Scientist: The target is a DUF3310 domain-containing protein from Bifidobacterium, possibly just one domain of it: MNKHWVNDPINSPDHYTRSHPGMECIDLTVDTSFCMGNAIKYLWRYHSKGRPVEDLEKARWYLCRCIERGERIAWTRQQRDMLSRLIGQAETVVDCPEYRVWRGIALGDLDSALYDLDQLIEQEENQ

The starting binder is a nanobody, numbered sequentially along its chain: EVQLVESGGGLVQAGGSLRLSCAASGFTVSKNKMTWYRQAPGKEREWVAAISYYGITTYADSVKGRFTISRDNSKNTVYLQMNSLKPEDTAVYYCNVALLTGNFSLDDYWGQGTQVTVSS

Structure prediction before any mutation:
């Protein structure tokens, strides 16, 4: 159970929360490759750190390494459940590139995930 | 029900061509990464080619320049055009998709395969 945080309620309280309640990133990454684990880590945390574009570019770097290495992903049942919850959470936002990145990773469509990650980076750069 | 049905295999002389088809039902081909694998007798299953959600195609080094993956969304079908065939291309060819189905269940699906035999 995650600890609560004190939020600044001015514009977007949900923007400052850790938006993955009841899940820990390590539970998704522990059985992945080093590169996939890091890509997931930076994608997981970008909206909670002060440098979202920097984190997304780090995720991109590691995702590119996964693609170059021809990595194939065999998710465990626990990992599949977590990915499904992440995807379901992202669907609540209209036109959400983040949903498409997670969906691509979950389905092993890393080339499409990279394309969508570039869209997410561009979106964050224009904020 | 999700089904994948491969066809188009057969016997062909070296240097010849074949086009494999993978007819899909129970899901939409254009909304999913589609992959071709092959397995020769006594060998492990080998990745051959893929077409991503956005239509990005990738190929194993052994087939680059000779094979082309494509899809026809109106027929819900994926193709593998195989040119300049070599005896080492002899294998059973399989179509594959990973899906996020109802209740967000993530599973892989495979066809039963189609035999390609390339004679010298």
């Amino acid at each position: 159970m995650n600890k609560h945080w004190v939020n600044d309620p001015i514009n977007s309280p949900d923007h400052y929360t850790r938006s993955h309640p009841g899940m820990e990133c390590i539970d998704l990454t522990v059985d992945t490759s080093f590169c996939m684990g890091n890509a997931i880590k930076y994608l997981w945390r970008y909206h909670s750190k002060g440098r979202p574009v920097e984190d997304l570019e780090k995720a991109r770097w590691y995702l590119c390494r996964c693609i170059e290495r021809g990595e194939r992903i065999a998710w465990t049942r626990q990992q599949r459940d977590m990915l499904s919850r992440l995807i379901g959470q992202a669907e609540t936002v209209v036109d959400c590139p983040e949903y498409r990145v997670w969906r691509g990773i979950a389905l092993g469509d890393l080339d499409s995930a990279l394309y969508d990650l570039d869209q997410l980076i561009e979106q964050e750069e224009n904020q | 029900e999700v089904q994948l049905v491969e066809s188009g295999g057969g016997l062909v002389q070296a240097g010849g061509s074949l086009r494999l088809s993978c007819a899909a039902s129970g899901f939409t081909v254009s909304k999913n990464k589609m992959t071709w694998y092959r397995q020769a007798p006594g060998k492990e299953r080998e990745w051959v080619a893929a077409i991503s959600y956005y239509g990005i195609t990738t190929y194993a080094d052994s087939v680059k320049g000779r094979f082309t993956i494509s899809r026809d969304n109106s027929k819900n079908t994926v193709y593998l055009q195989m040119n300049s065939l070599k005896p080492e291309d002899t294998a059973v060819y399989y179509c594959n998709v990973a899906l996020l189905t109802g209740n967000f269940s993530l599973d892989d699906y495979w066809g039963q395969g189609t035999q390609v035999t390339v004679s010298s």

Where do they meet?

Colleague: On a mostly helical surface. The binder's CDR2 lies against target Asp109, Asp111, Ser112, Tyr115, Asp116 and Arg100, and its CDR3 against target Arg80, Ser84, Ile87, Ala106 and Leu107. CDR1 reaches target Arg103, Gly108 and Asp109, while framework Trp47 rests on target Arg72. All the structures and outcomes we discuss are computed predictions, unverified by measurement.

Scientist: With that binder as the baseline, what does Tyr54→Glu in CDR2 do to binding?

Colleague: It is predicted to weaken it greatly. Tyr54 hydrogen-bonds to target Arg100 and Asp116 and packs against Ser112, Tyr115 and Asp116. Glutamate keeps the packing and forms a salt bridge with Arg100, but puts negative charge beside Asp116. That repulsion and the missing ring probably outweigh the bridge.

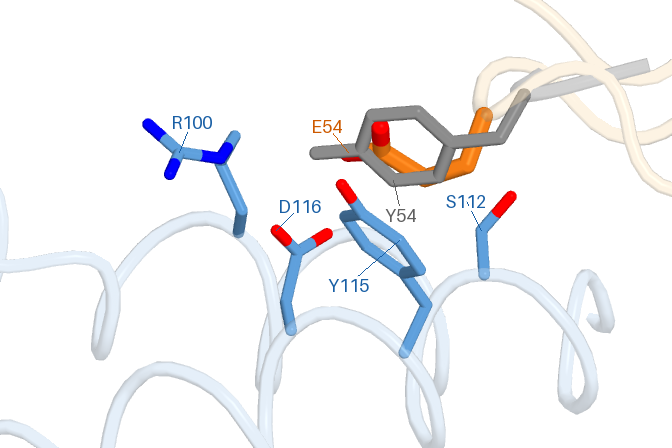
Tyr54→Glu, with the old side chain gray, the new one orange, and target Arg100, Ser112, Tyr115 and Asp116 blue. Here and below, any dashes link polar atoms that lie close in one sampled model; only those that persist from model to model count as bonds in the text.

Scientist: Does the Tyr54→Asn design retain less affinity than the baseline?

Colleague: Yes, far less is predicted, and no reliable binding pose emerges. Asparagine is neutral, so repulsion cannot be the whole story here. It probably lacks tyrosine's reach and broad packing surface.

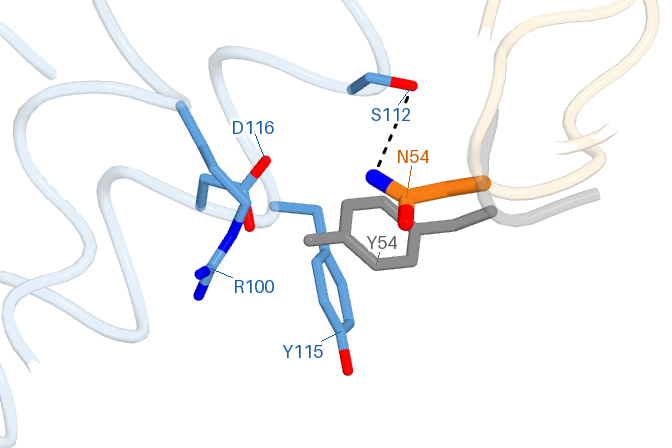
Tyr54→Asn beside target Arg100, Ser112, Tyr115 and Asp116.

Scientist: True or false: Lys31→Tyr/Ser52→His strengthens binding.

Colleague: False; predicted binding gets much weaker. In the baseline, the backbone of CDR1's Lys31 hydrogen-bonds to target Arg103, and CDR2's Ser52 to target Ser112. The new design's placement is uncertain. Histidine may crowd the serine's space, but either mutation could be responsible.

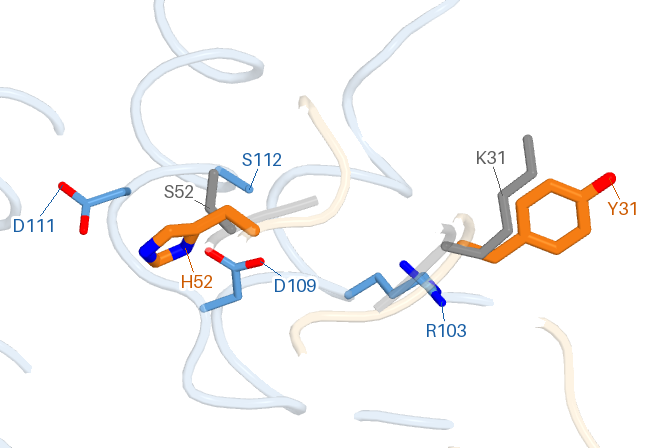
Lys31→Tyr/Ser52→His near target Arg103, Asp109, Asp111 and Ser112.

Scientist: What does Leu100→Gly in CDR3 do?

Colleague: Modelled binding drops sharply, leaving no dependable pose. The binder's Leu100 packs against target Ile87. Glycine removes that hydrophobic side chain and may also loosen the loop.

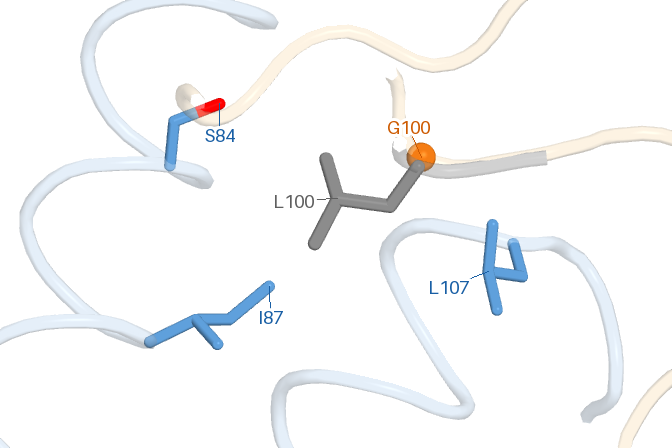
Leu100→Gly, overlaid on the baseline pose, with target Ser84, Ile87 and Leu107.

Scientist: Does Lys33→Tyr/Tyr54→Gly leave less affinity?

Colleague: Yes, much less is expected, and the docking becomes uncertain. CDR1's Lys33 normally hydrogen-bonds to the backbone of target Gly108 and leans on Asp109. Losing the binder's Tyr54 ring could suffice to explain the drop, so we learn little about position 33.

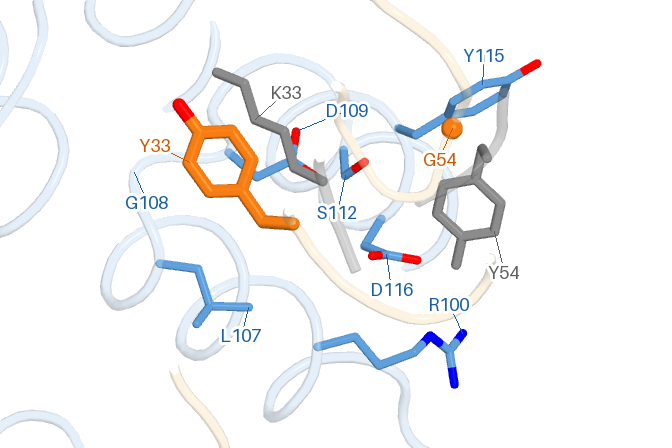
Lys33→Tyr/Tyr54→Gly near target Gly108, Asp109, Ser112, Tyr115 and Asp116.

Scientist: True or false: Ser52→Leu/Leu106→Ile improves binding.

Colleague: False; it is predicted to be far weaker, with no trustworthy pose. Leucine cannot make Ser52's side-chain hydrogen bond, and it needs more room. CDR3's Leu106 packs against target Arg80, Ala106 and Leu107, and its backbone bonds to Arg80. This design alone cannot separate the two effects.

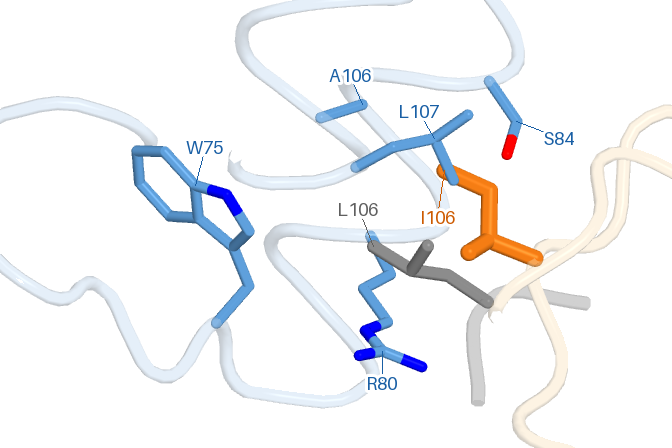
Leu106→Ile with target Trp75, Arg80, Ser84, Ala106 and Leu107.

Scientist: How does Tyr54→Ser affect binding?

Colleague: The prediction is a large loss, again without a settled pose. Serine keeps a hydroxyl, but is probably too short to reach target Arg100 and Asp116 or to cover Tyr115.

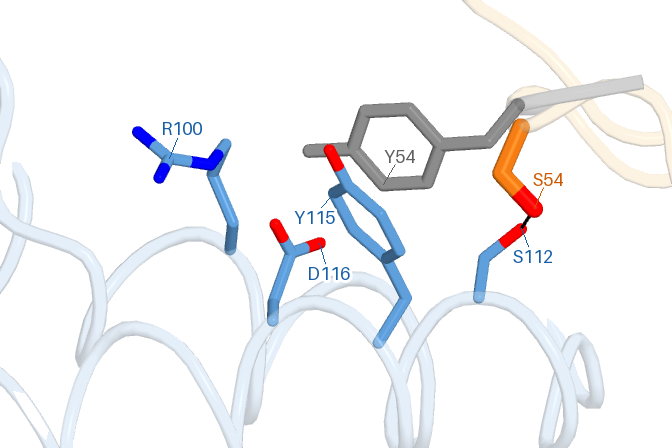
Tyr54→Ser beside target Arg100, Ser112, Tyr115 and Asp116.

Scientist: Does Leu106→Asp retain less affinity?

Colleague: Yes, it is predicted to retain less. Aspartate only grazes target Arg77 and Arg80, giving up leucine's packing and backbone bond, and binder Leu100 shifts from target Ile87 to Leu107. Despite the nearby arginines, this spot seems to need a hydrophobic side chain.

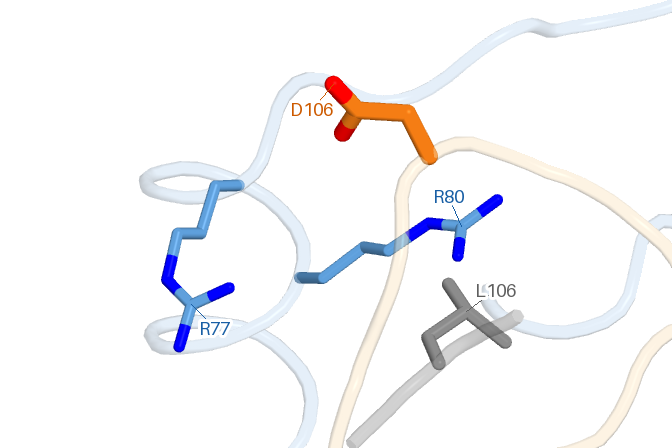
Leu106→Asp near target Arg77 and Arg80, with the old binder overlaid on the new pose.

Scientist: True or false: Phe104→Trp/Leu106→Met in CDR3 strengthens binding.

Colleague: False; computed binding is essentially unchanged. Methionine reproduces leucine's contacts. Tryptophan still packs against target Ser84 and adds Gly88, but loses the backbone bond Phe104 makes to Ser84. These may be even trades. The baseline is still the starting binder.

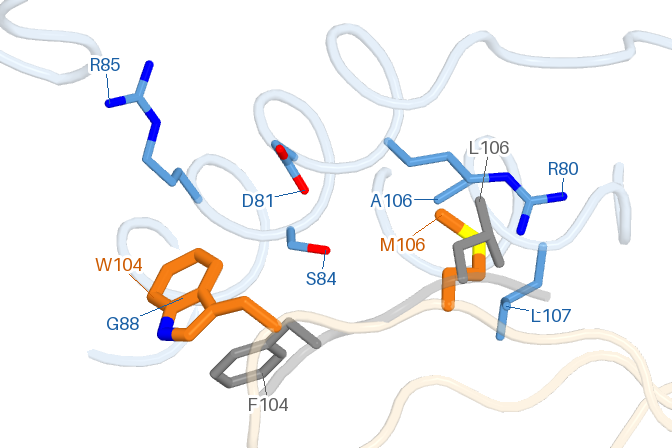
Phe104→Trp/Leu106→Met with target Arg80, Ser84, Gly88, Ala106 and Leu107.

Scientist: What does Ala98→Val/Leu106→Ile, also in CDR3, do?

Colleague: It strengthens predicted binding, and both mutations enter the baseline. Alanine hardly reaches target Leu107, whereas the larger valine packs against it. Ile106 keeps hold of target Arg80 and Leu107, though not Ala106. Binder Asp108 gains a salt bridge to Arg80, while binder Leu100 leaves target Ile87. Neither mutation can take sole credit, but isoleucine fits here, which suggests Ser52→Leu was the problem in the earlier pair.

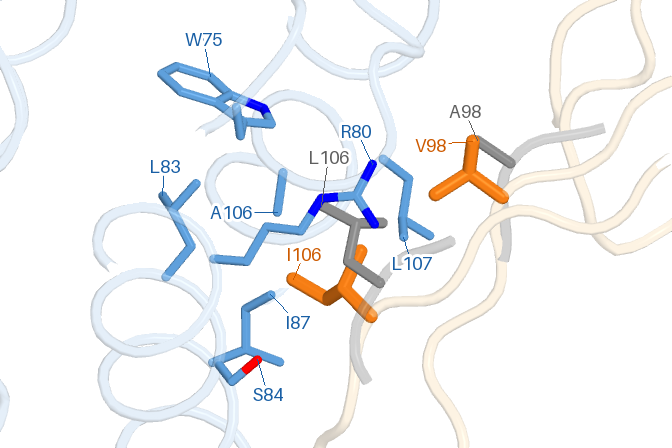
Ala98→Val/Leu106→Ile with target Arg80, Ser84, Ile87, Ala106 and Leu107.

Scientist: Does Lys33→Ile retain less affinity than this new baseline?

Colleague: No, it is predicted to hold more, so it is carried forward. Isoleucine gives up the bond to target Gly108 but still packs against Asp109. Binder Asn32 now hydrogen-bonds to target Arg103, and binder Leu100 returns to target Ile87. A compact hydrophobic side chain may seat the loops better.

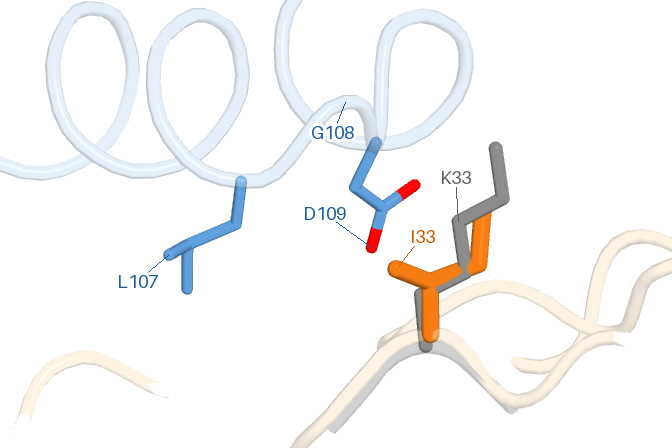
Lys33→Ile beside target Leu107, Gly108 and Asp109.

Scientist: True or false: Phe104→Lys strengthens binding.

Colleague: True, modelled binding improves, and Lys104 joins the baseline. By this stage Phe104 packs against target Ile87 and Gly88. Lysine loses that packing and keeps only the backbone bond to Ser84, so the contacts don't explain the gain. Distant attraction to target Glu91 is possible, but no salt bridge appears.

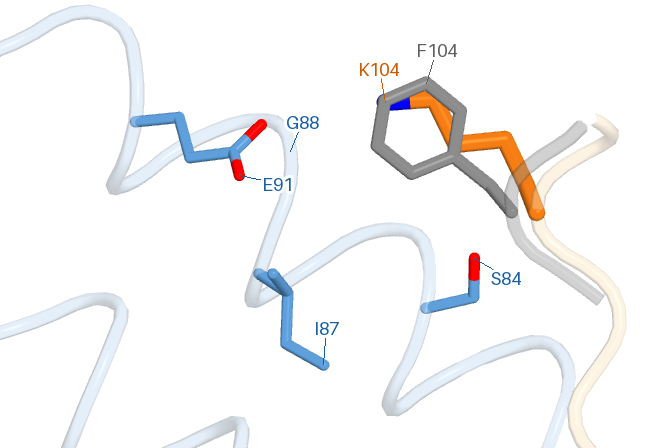
Phe104→Lys with target Ser84, Ile87, Gly88 and Glu91.

Scientist: What does Tyr54→Phe/Lys104→Arg do to binding?

Colleague: It is expected to weaken it. Arginine keeps the bond to target Ser84 and adds a salt bridge to Glu91. Phenylalanine still packs against target Ser112 and Tyr115, but tyrosine's hydrogen bonds to Arg100, Asp116 and Ser112 disappear, as does binder Ser52's. I suspect the missing hydroxyl, though the pairing prevents certainty.

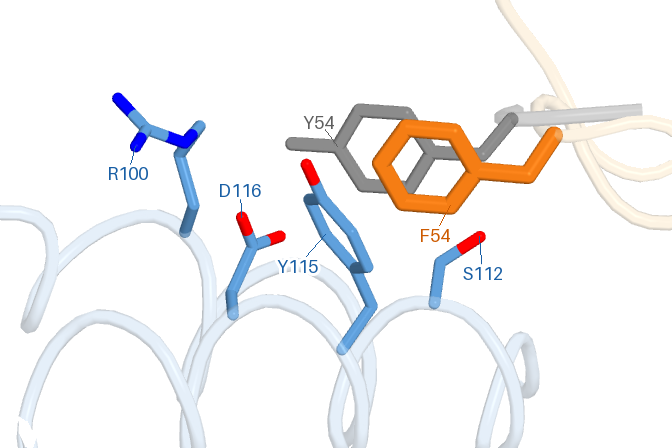
Tyr54→Phe beside target Arg100, Ser112, Tyr115 and Asp116.

Scientist: Does the Tyr53→Lys/Leu99→Tyr design retain less affinity?

Colleague: No, more is predicted, and it becomes the baseline. In CDR2, Lys53 preserves the backbone bonds to target Asp109 and Ser112, packs against Ser112 and forms a salt bridge with Asp116, despite lying near positively charged Arg100 and Arg103. In CDR3, residue 99 only brushes target Leu107 either way. The bridge is a plausible cause, but neither mutation appears alone.

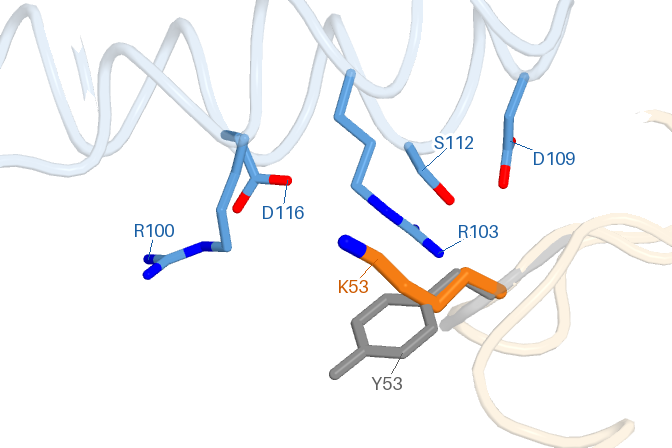
Tyr53→Lys with target Arg100, Arg103, Asp109, Ser112 and Asp116.

Scientist: True or false: Lys104→Phe/Asp108→Glu improves binding.

Colleague: False; predicted binding gets weaker. Phenylalanine regains its packing on target Ile87 and Gly88, and glutamate keeps aspartate's bridge to Arg80. However, binder Ile106 loses its backbone bond to Arg80 and its contact with Ser84. The result agrees with the earlier preference for lysine, although the longer glutamate could also disturb CDR3.

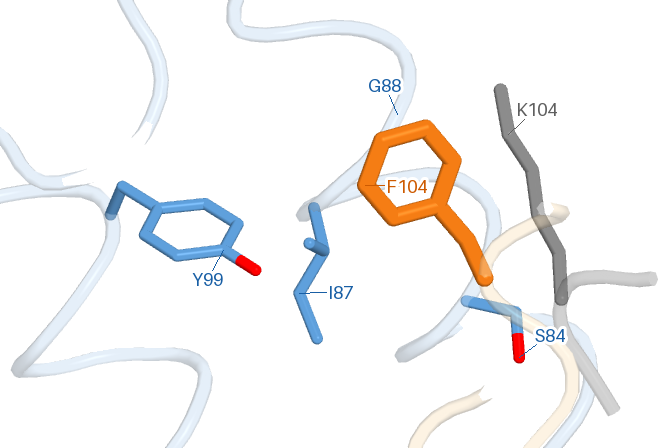
Lys104→Phe near target Ser84, Ile87, Gly88 and Tyr99.

Scientist: What does Ser52→Ala do?

Colleague: Nothing notable; computed binding holds steady, and the baseline keeps serine. Ser52 now makes only glancing contact with target Asp109, Asp111 and Ser112, as does alanine. Taken with the histidine and leucine designs, this suggests small size matters more than the hydroxyl.

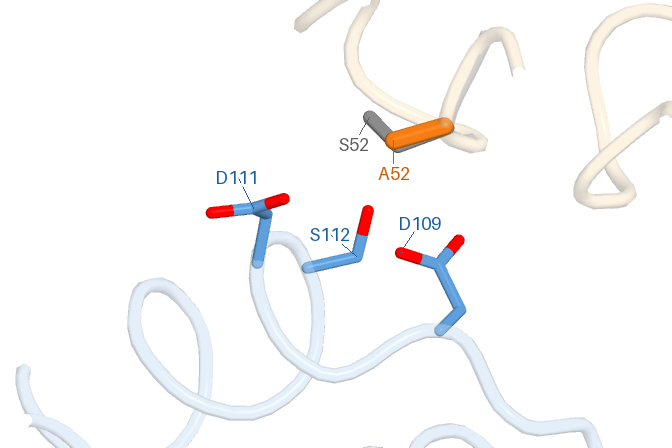
Ser52→Ala beside target Asp109, Asp111 and Ser112.

Scientist: Does Val98→Lys retain less affinity?

Colleague: Yes, less is predicted. Lysine still packs against target Leu107, but binder Ile106 loses contact with target Ser84. A long, charged side chain probably suits this hydrophobic spot less well than valine.

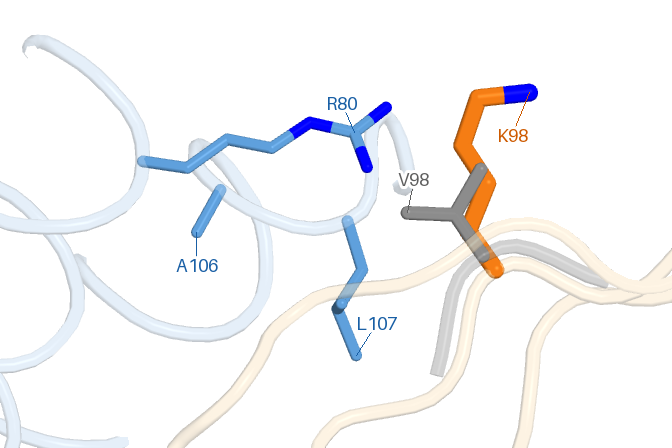
Val98→Lys with target Arg80, Ala106 and Leu107.

Scientist: Which design comes out best overall?

Colleague: The one carrying Lys33→Ile/Tyr53→Lys/Ala98→Val/Leu99→Tyr/Phe104→Lys/Leu106→Ile. It is predicted to bind far better than the starting nanobody, with a confidently modelled interface.

Its sequence is: EVQLVESGGGLVQAGGSLRLSCAASGFTVSKNIMTWYRQAPGKEREWVAAISKYGITTYADSVKGRFTISRDNSKNTVYLQMNSLKPEDTAVYYCNVVYLTGNKSIDDYWGQGTQVTVSS

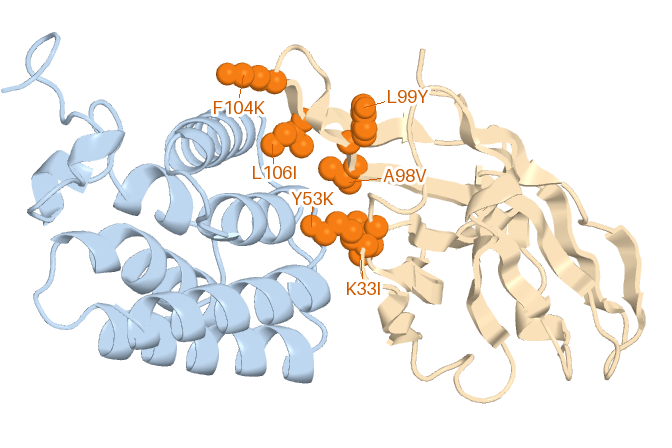
The final complex, with the target pale blue, the binder pale orange and the side chains that differ from the start as orange spheres.

Scientist: So what does this target want from a binder?

Colleague: In CDR2, the predictions favor tyrosine at 54, with its ring against target Tyr115 and its hydroxyl available to Asp116. Beside it, they favor a small residue at 52 and probably lysine at 53, which also engages Asp116. In CDR1, they prefer isoleucine to lysine at 33, against target Asp109.

In CDR3, they favor hydrophobic side chains: valine at 98 against target Leu107, leucine at 100 against target Ile87, and isoleucine, leucine or methionine at 106 against target Arg80. Binder Asp108 supplies a salt bridge to that arginine, and lysine beats phenylalanine at 104 for unclear reasons.

They argue against small or acidic residues at binder position 54, glycine at 100, aspartate at 106, lysine at 98 and probably bulk at 52. An added salt bridge is no guarantee of better predicted binding when packing or hydrogen bonds are lost along with it.